The target is a DUF4145 domain-containing protein from Paenibacillus, or possibly one domain of it. Its site is mostly helical, with hydrophobic side chains lying among polar and charged ones. The starting design is a 94-residue, four-helix minibinder.

Target: MDQAFKAFEATISHIHEKICGSNYTGTTRLQLSSMIDRMSKRNMIDQEKQSRYHKLRNIRNMNAHPSFQT

Starting binder: NPEKKARLAKAIVKLLKKVLDILVDVMEGDLDPEEEEEKVEEMQRAFRKIFRLMLSQPDVSERERRVLRRMERMATSDEMLRRLFRQAREAAQQ

Predicted starting complex, target first:
């Protein structure tokens, strides 16, 4: 059972959701699904921590992720 | 007021990246017990700062305050963080 893992994911998602609703305009976006996916799978480790910058660069999902499906 | 919110959100984003970096360090590293304790304390400090900043907002409802305080207690729990780290290490070994 991965209760701690799910609790962590839920916490991060909640924090990020509240930040997105605050008109944040920074150039750096946190890709929660990408980082959580790494925690759930075997990690890709290259050149220390450059993998997380690759993930962050692909984070359009959270910004273009409409809560609105209608 | 909007500029203050933007600075606050930016600060919280930096802290979230720190939290994720810590977890990645745990997944990638072969930490001895002292190093693990240091990472637990770093993550606790980062989460406390995040929730302190969120709770400092004047427009947070009383219902949301209760949610945030409950999440803070869970996120800074030593036992929960050690379980999280164990699961992260196990996932990295798979």
């Amino acid at each position: 059972m991965d209760q701690a893992f799910k609790a962590f994911e839920a916490t991060i998602s909640h924090i990020h959701e509240k930040i997105c609703g605050s008109n944040y305009t920074g150039t750096t976006r946190l890709q929660l699904s990408s980082m959580i996916d790494r925690m759930s799978k075997r990690n890709m480790i290259d050149q220390e921590k450059q993998s997380r910058y690759h993930k962050l660069r692909n984070i359009r999902n959270m910004n273009a992720h409409p809560s609105f499906q209608t | 007021n909007p500029e203050k919110k933007a600075r606050l959100a930016k600060a919280i984003v930096k802290l979230l990246k720190k939290v994720l970096d810590i977890l990645v360090d745990v997944m990638e590293g072969d930490l001895d017990p002292e190093e693990e304790e240091e990472k637990v304390e770093e993550m606790q400090r980062a989460f406390r700062k995040i929730f302190r900043l969120m709770l400092s907002q004047p427009d947070v409802s009383e219902r949301e305050r209760r949610v945030l305080r409950r999440m803070e207690r869970m996120a800074t729990s030593d036992e929960m963080l050690r379980r999280l780290f164990r699961q992260a290490r196990e996932a990295a070994q798979q």

All structures and binding changes here come from a computational model, and none has been measured. Each variant mutates the baseline, the best binder so far, and is compared with it.

Ala6→Leu + Leu84→Lys is predicted to be very detrimental to binding. Ala6 makes no steady contact, but Leu84, on helix 4, rests against the target's Ala4, Phe5 and Phe8. The variant has no reliable pose. A charge on that nonpolar patch is the likely problem, although the mutations are not separated.

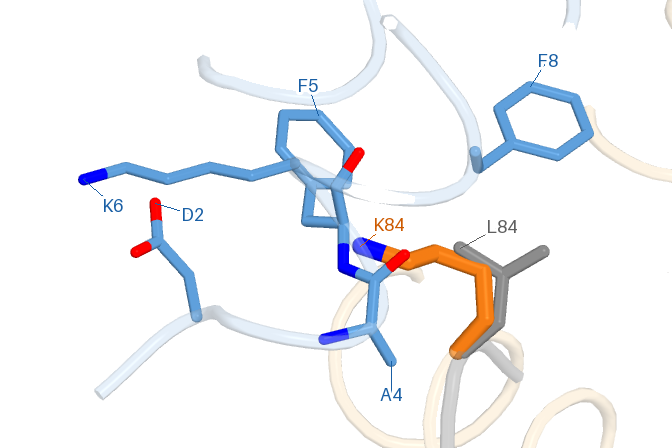
Leu84→Lys on the earlier pose, near target Ala4, Phe5 and Phe8, with the old side chain gray, the new one orange and target residues blue. These views use one predicted model apiece and draw its polar contacts as dashes; the text follows the consensus of the predictions, so the two can differ.

Lys10→Asp + Met27→Trp roughly matches the baseline in predicted binding. Position 10 stays off the interface. Trp27, on helix 1, reaches the target's Lys55, Leu56 and Ile59, where methionine had no steady hold, but the extra packing brings no net gain.

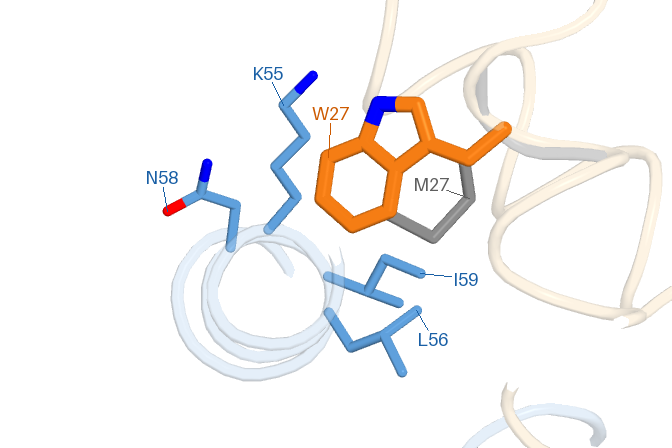
Met27→Trp on the new pose, with target Lys55, Leu56, Asn58 and Ile59.

Bearing Lys17→Phe + Leu84→Phe, the binder is expected to bind about as strongly as before. Phe84 keeps leucine's partners, and position 17, previously free, meets the target's Ile36, Met39 and Ser40. Meanwhile binder Val19, Leu20 and Met43 lose the target's Phe8, so gains and losses may cancel.

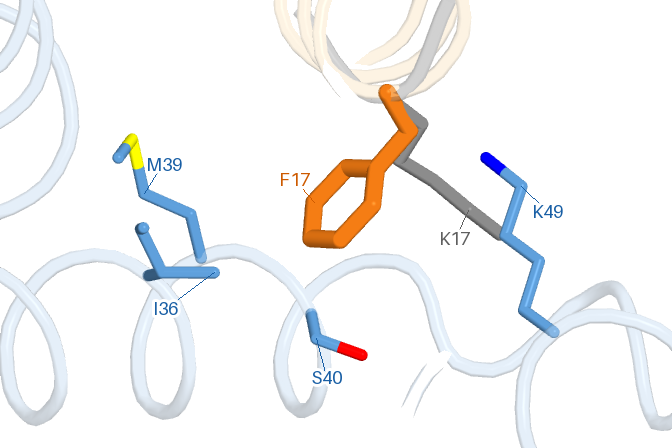
Lys17→Phe on the new pose, with target Ile36, Met39 and Ser40.

With Lys10→Arg + Met27→Arg, predicted affinity falls. Neither original residue has a steady contact, and the variant cannot be placed with confidence, so the contacts offer no explanation.

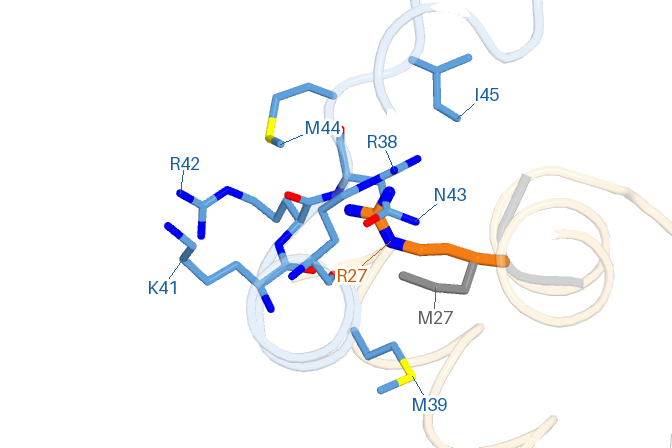
Met27→Arg on the earlier pose, near target Arg38, Met39, Lys41 and Arg42.

The Ile50→Thr + Leu84→Tyr variant performs far worse than the baseline in the model, with no dependable pose. Ile50, on helix 2, normally lies against the target's Ile15, and threonine is smaller and more polar. Since phenylalanine was tolerated at 84, tyrosine's hydroxyl is also suspect.

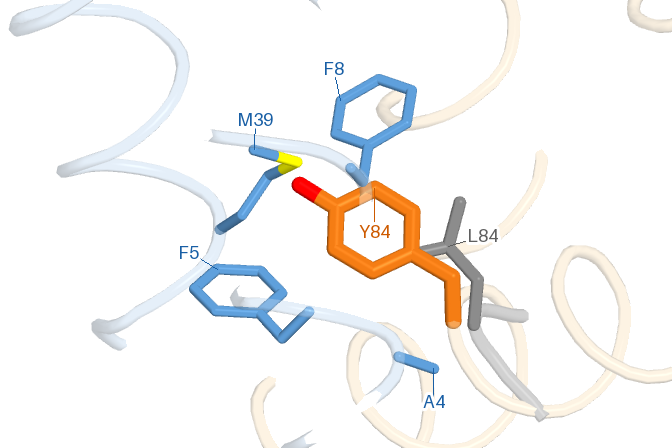
Leu84→Tyr on the earlier pose, near target Ala4, Phe5 and Phe8.

Val13→Leu + Glu64→Ala appears favorable to predicted binding, and this becomes the baseline. Val13 only grazes the target's Ile19, whereas the longer leucine packs against Ile19, Met39, Arg42 and Met44. On helix 3, Ala64 gives up a hydrogen bond to target His14 and a salt bridge to Lys18. Better filling around position 13 probably outweighs that loss.

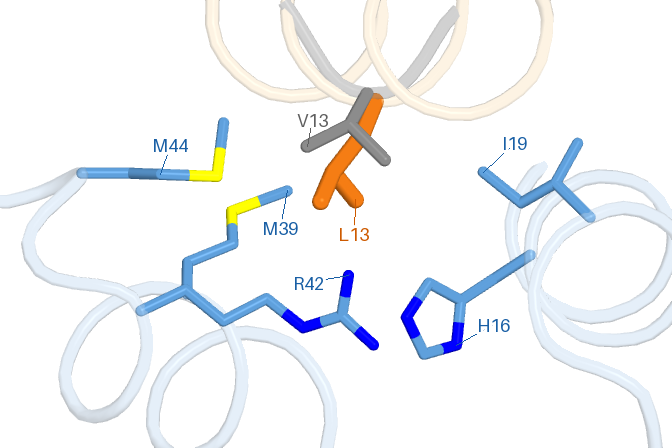
Val13→Leu on the new pose, with target Ile19, Met39, Arg42 and Met44.

Val24→Ser + Gln87→Leu is predicted to harm binding severely, and no convincing complex forms. Val24 had covered the target's Arg52, Tyr53 and Leu56, while Gln87 hydrogen-bonded to target Asp2, Asn63 and the Phe5 backbone. Serine offers little nonpolar surface, and leucine's side chain cannot hydrogen-bond, so either could be responsible.

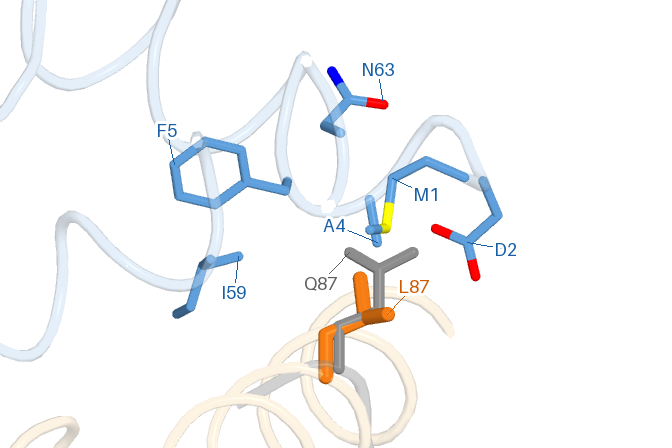
Gln87→Leu, with target Asp2, Phe5 and Asn63.

Leu13→Glu + Leu16→Arg falls far short of the baseline in predicted binding. Leu13 occupies the patch around target Ile19, and Leu16 contacts target Ile12, Ile15 and His16. Burying charges there would mean stripping away their water, which plausibly explains why the pose becomes uncertain.

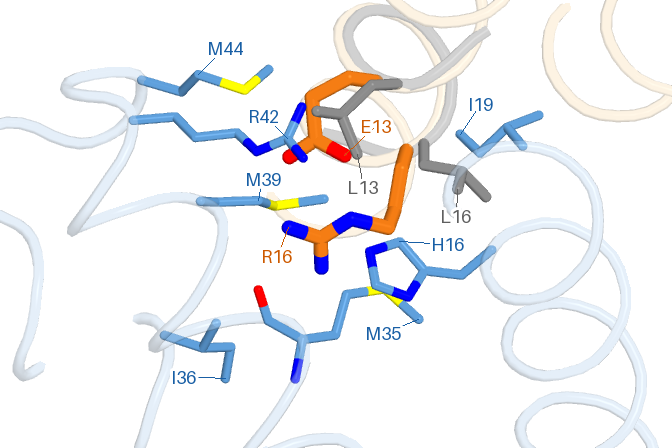
Leu13→Glu + Leu16→Arg on the earlier pose, near target His16, Ile19, Met39 and Met44.

Carrying Glu3→Ala + Met27→Tyr, the binder is expected to bind more strongly, and both mutations are kept. Position 3 has no steady contact either way. In the outgoing baseline, Met27 lies on the target's Lys55, Leu56 and Ile59. Tyrosine keeps the latter two and adds a hydrogen bond to target Asn58. That pairing of ring and hydroxyl may be what the roughly neutral tryptophan lacked.

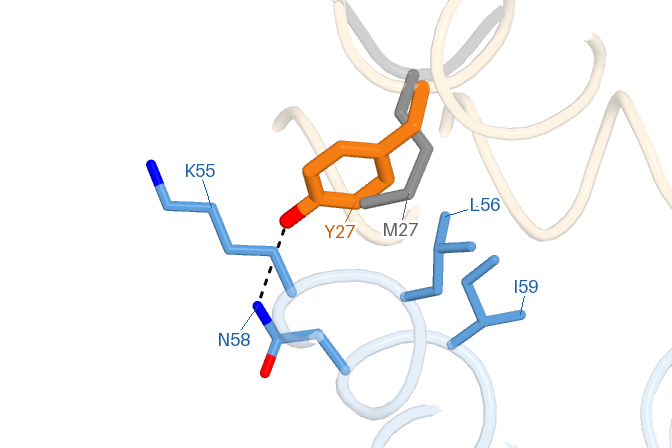
Met27→Tyr, with target Lys55, Leu56, Asn58 and Ile59.

With Ala75→Arg + Arg83→Lys, computed affinity drops sharply and the pose is unreliable. Ala75 just brushes the target's Thr11, and Arg83 leans on its Met1. Such light contacts hardly explain the drop, though arginine may be too bulky at 75.

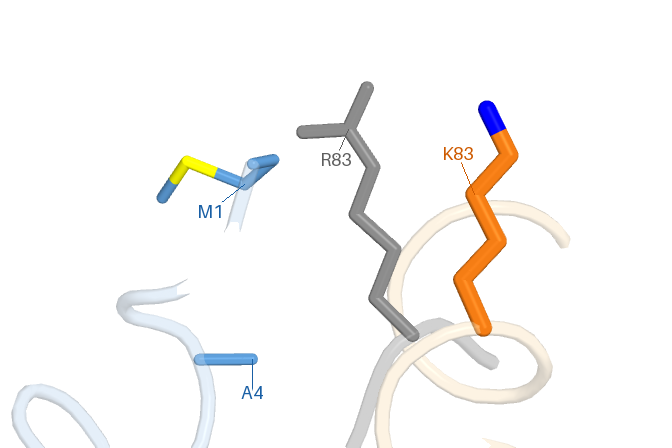
Arg83→Lys on the earlier pose, near target Met1 and Ala4.

The Val19→Asp + Val24→Asp + Met80→Tyr + Gln87→Tyr variant does much worse in the model and finds no settled pose. The aspartates replace nonpolar contacts, Val19 with the target's Phe8 and Val24 with its Arg52, Tyr53 and Leu56. The tyrosines replace Met80, on target Met1 and Ala4, and Gln87, bonded to the Phe5 backbone. Charge beside Phe8 looks costly, but blame cannot be apportioned.

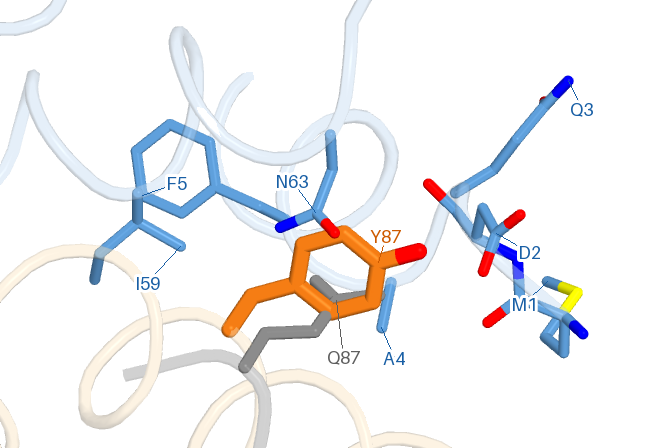
Gln87→Tyr on the earlier pose, near target Asp2, Phe5 and Asn63.

Leu13→Phe + Met54→Ala + Met80→Phe + Leu84→Ala seems strongly unfavorable to predicted binding, with no trustworthy pose. The alanines cut back side chains that covered the target's Ile15 and Lys18 (Met54) and its Ala4, Phe5 and Phe8 (Leu84). Rigid rings replace Leu13, by target Ile19, and Met80, by target Ala4. Everything stays nonpolar, so shape is the likelier issue.

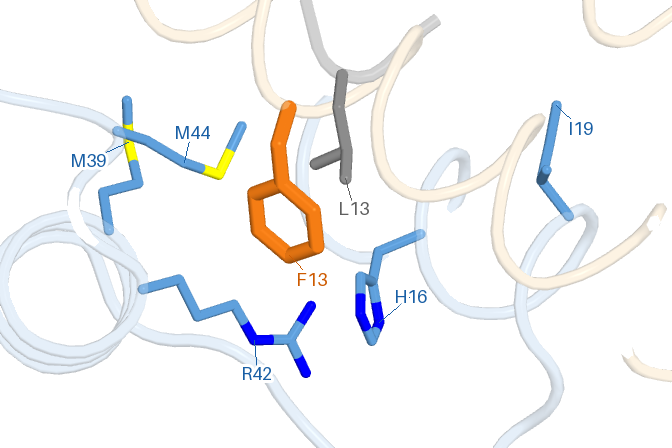
Leu13→Phe, with target Ile19, Met39, Arg42 and Met44.

Ala9→Lys + Lys17→Leu + Ala64→Glu + Ala92→Gly is predicted to benefit binding and becomes the baseline. Lys9 lies along the target's Ile19, which alanine scarcely reached. Position 17 moves from target Met39, Met44 and Ile45 to Ile45 and Tyr53, good partners for leucine. Glu64 restores the bonds to target His14 and Lys18, while position 92 stays clear of the target.

Elsewhere, binder Asp21 and Asp25 gain salt bridges to target Arg52, and binder Glu28 gains one to target Lys55. Binder Leu13 and Leu20 shed some packing. Helix 1 seems to settle differently, and no single mutation can take the credit.

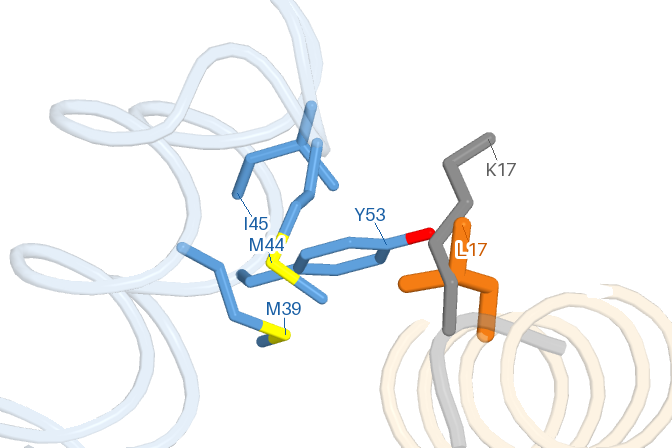
Lys17→Leu, with target Met39, Met44, Ile45 and Tyr53.

Ala88→Phe + Ala91→Gly badly underperforms the baseline in predicted binding. Ala88 touches the target's Ile59, and phenylalanine extends that to Phe5 and Leu56. However, binder Leu20 and Met43 lose target Phe8, and binder Leu23 loses Ile59, as though the ring wedges the surfaces apart. Gly91 keeps only a trace of alanine's packing on target Ile59 and Met62, and may also loosen helix 4.

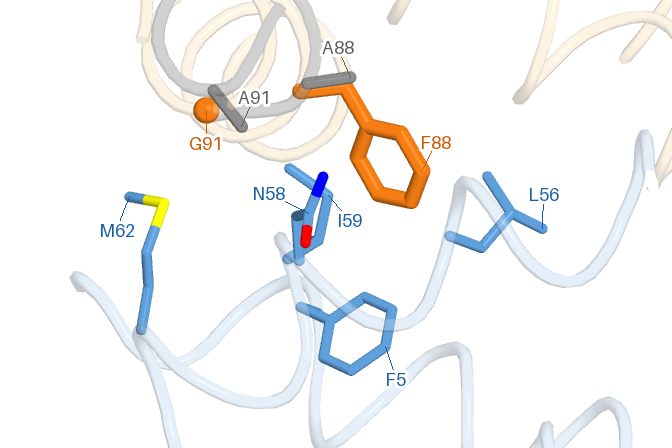
Ala88→Phe + Ala91→Gly, with target Phe5, Leu56, Ile59 and Met62.

Bearing Glu79→Arg + Met80→Phe, the binder has essentially unchanged predicted affinity. Position 79 makes no steady contact. Phe80 spreads from the target's Ala4 onto Ala7 and Phe8 without net benefit. That suggests Phe80 alone was not the trouble in the earlier variant containing it.

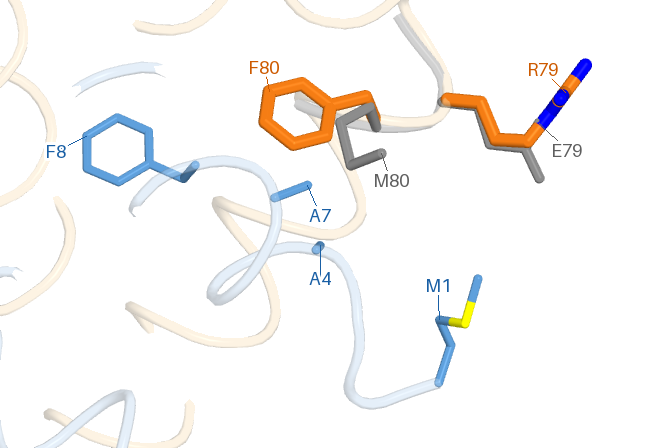
Glu79→Arg + Met80→Phe, with target Ala4, Ala7 and Phe8.

With Glu34→Ala + Gln93→Arg, computed affinity is about level with the baseline. That fits their placement, since neither position engages the target steadily before or after mutation.

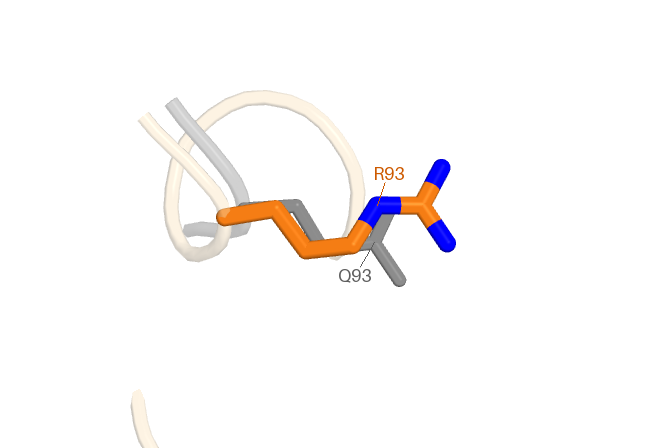
Gln93→Arg, with no target residue close enough to draw.

The Leu17→Gly + Leu23→Asn + Tyr27→Asp + Met71→Leu variant fares far worse in the model. Gly17 abandons the target's Ile45 and Tyr53. Asn23 only skims target Phe8 and Leu56, where leucine packed on both and on Ile59. Asp27 loses tyrosine's hold on target Lys55 and Asn58, and Leu71 keeps target His14 but loses Thr11. The stripped face of helix 1 probably accounts for most of the decline.

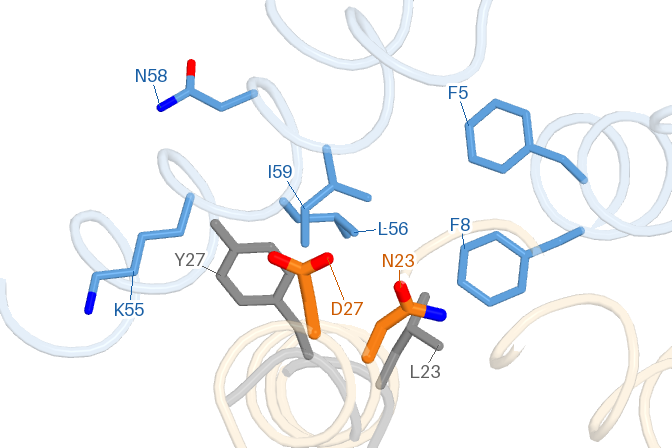
Leu23→Asn + Tyr27→Asp, with target Phe8, Lys55, Leu56, Asn58 and Ile59.

The best design overall carries Glu3→Ala + Ala9→Lys + Val13→Leu + Lys17→Leu + Met27→Tyr + Ala92→Gly, with Glu64 back as it began. It is predicted to bind far better than the starting design, with a confidently modelled interface.

Final binder: NPAKKARLKKAILKLLLKVLDILVDVYEGDLDPEEEEEKVEEMQRAFRKIFRLMLSQPDVSERERRVLRRMERMATSDEMLRRLFRQAREAGQQ

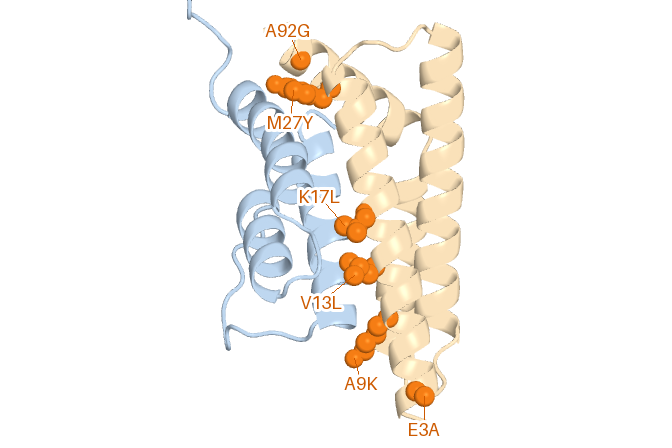
The final complex, with the target pale blue, the binder pale orange and side chains that differ from the start as orange spheres.

The predictions favor a closely fitted hydrophobic center, though mutations always came in groups, so preferences at single positions are inferences. Binder Val19, Leu20, Leu23, Met43, Phe47 and Leu84 surround the target's Phe8, while Leu16, Phe47, Ile50, Phe51 and Met54 cover its Ile15. Leucine suits binder positions 13 and 17, facing target Ile19 and Met44, and Ile45 and Tyr53, respectively. Binder position 24 seems to need nonpolar bulk, and 88 and 91 appear best left as alanine. Phenylalanine is tolerated at 80 and 84 without evident gain.

Around that center, the model favors specific polar partners: binder Tyr27 for target Asn58, binder Gln87 for the backbone of target Asp2 and Phe5, and acidic residues at 21, 25 and 28 for target Arg52 and Lys55. Binder Glu64 complements target His14 and Lys18 but appears dispensable. The changes to avoid are charged or polar groups in the hydrophobic center, trimming its side chains, and added bulk that costs the packing on the target's Phe8.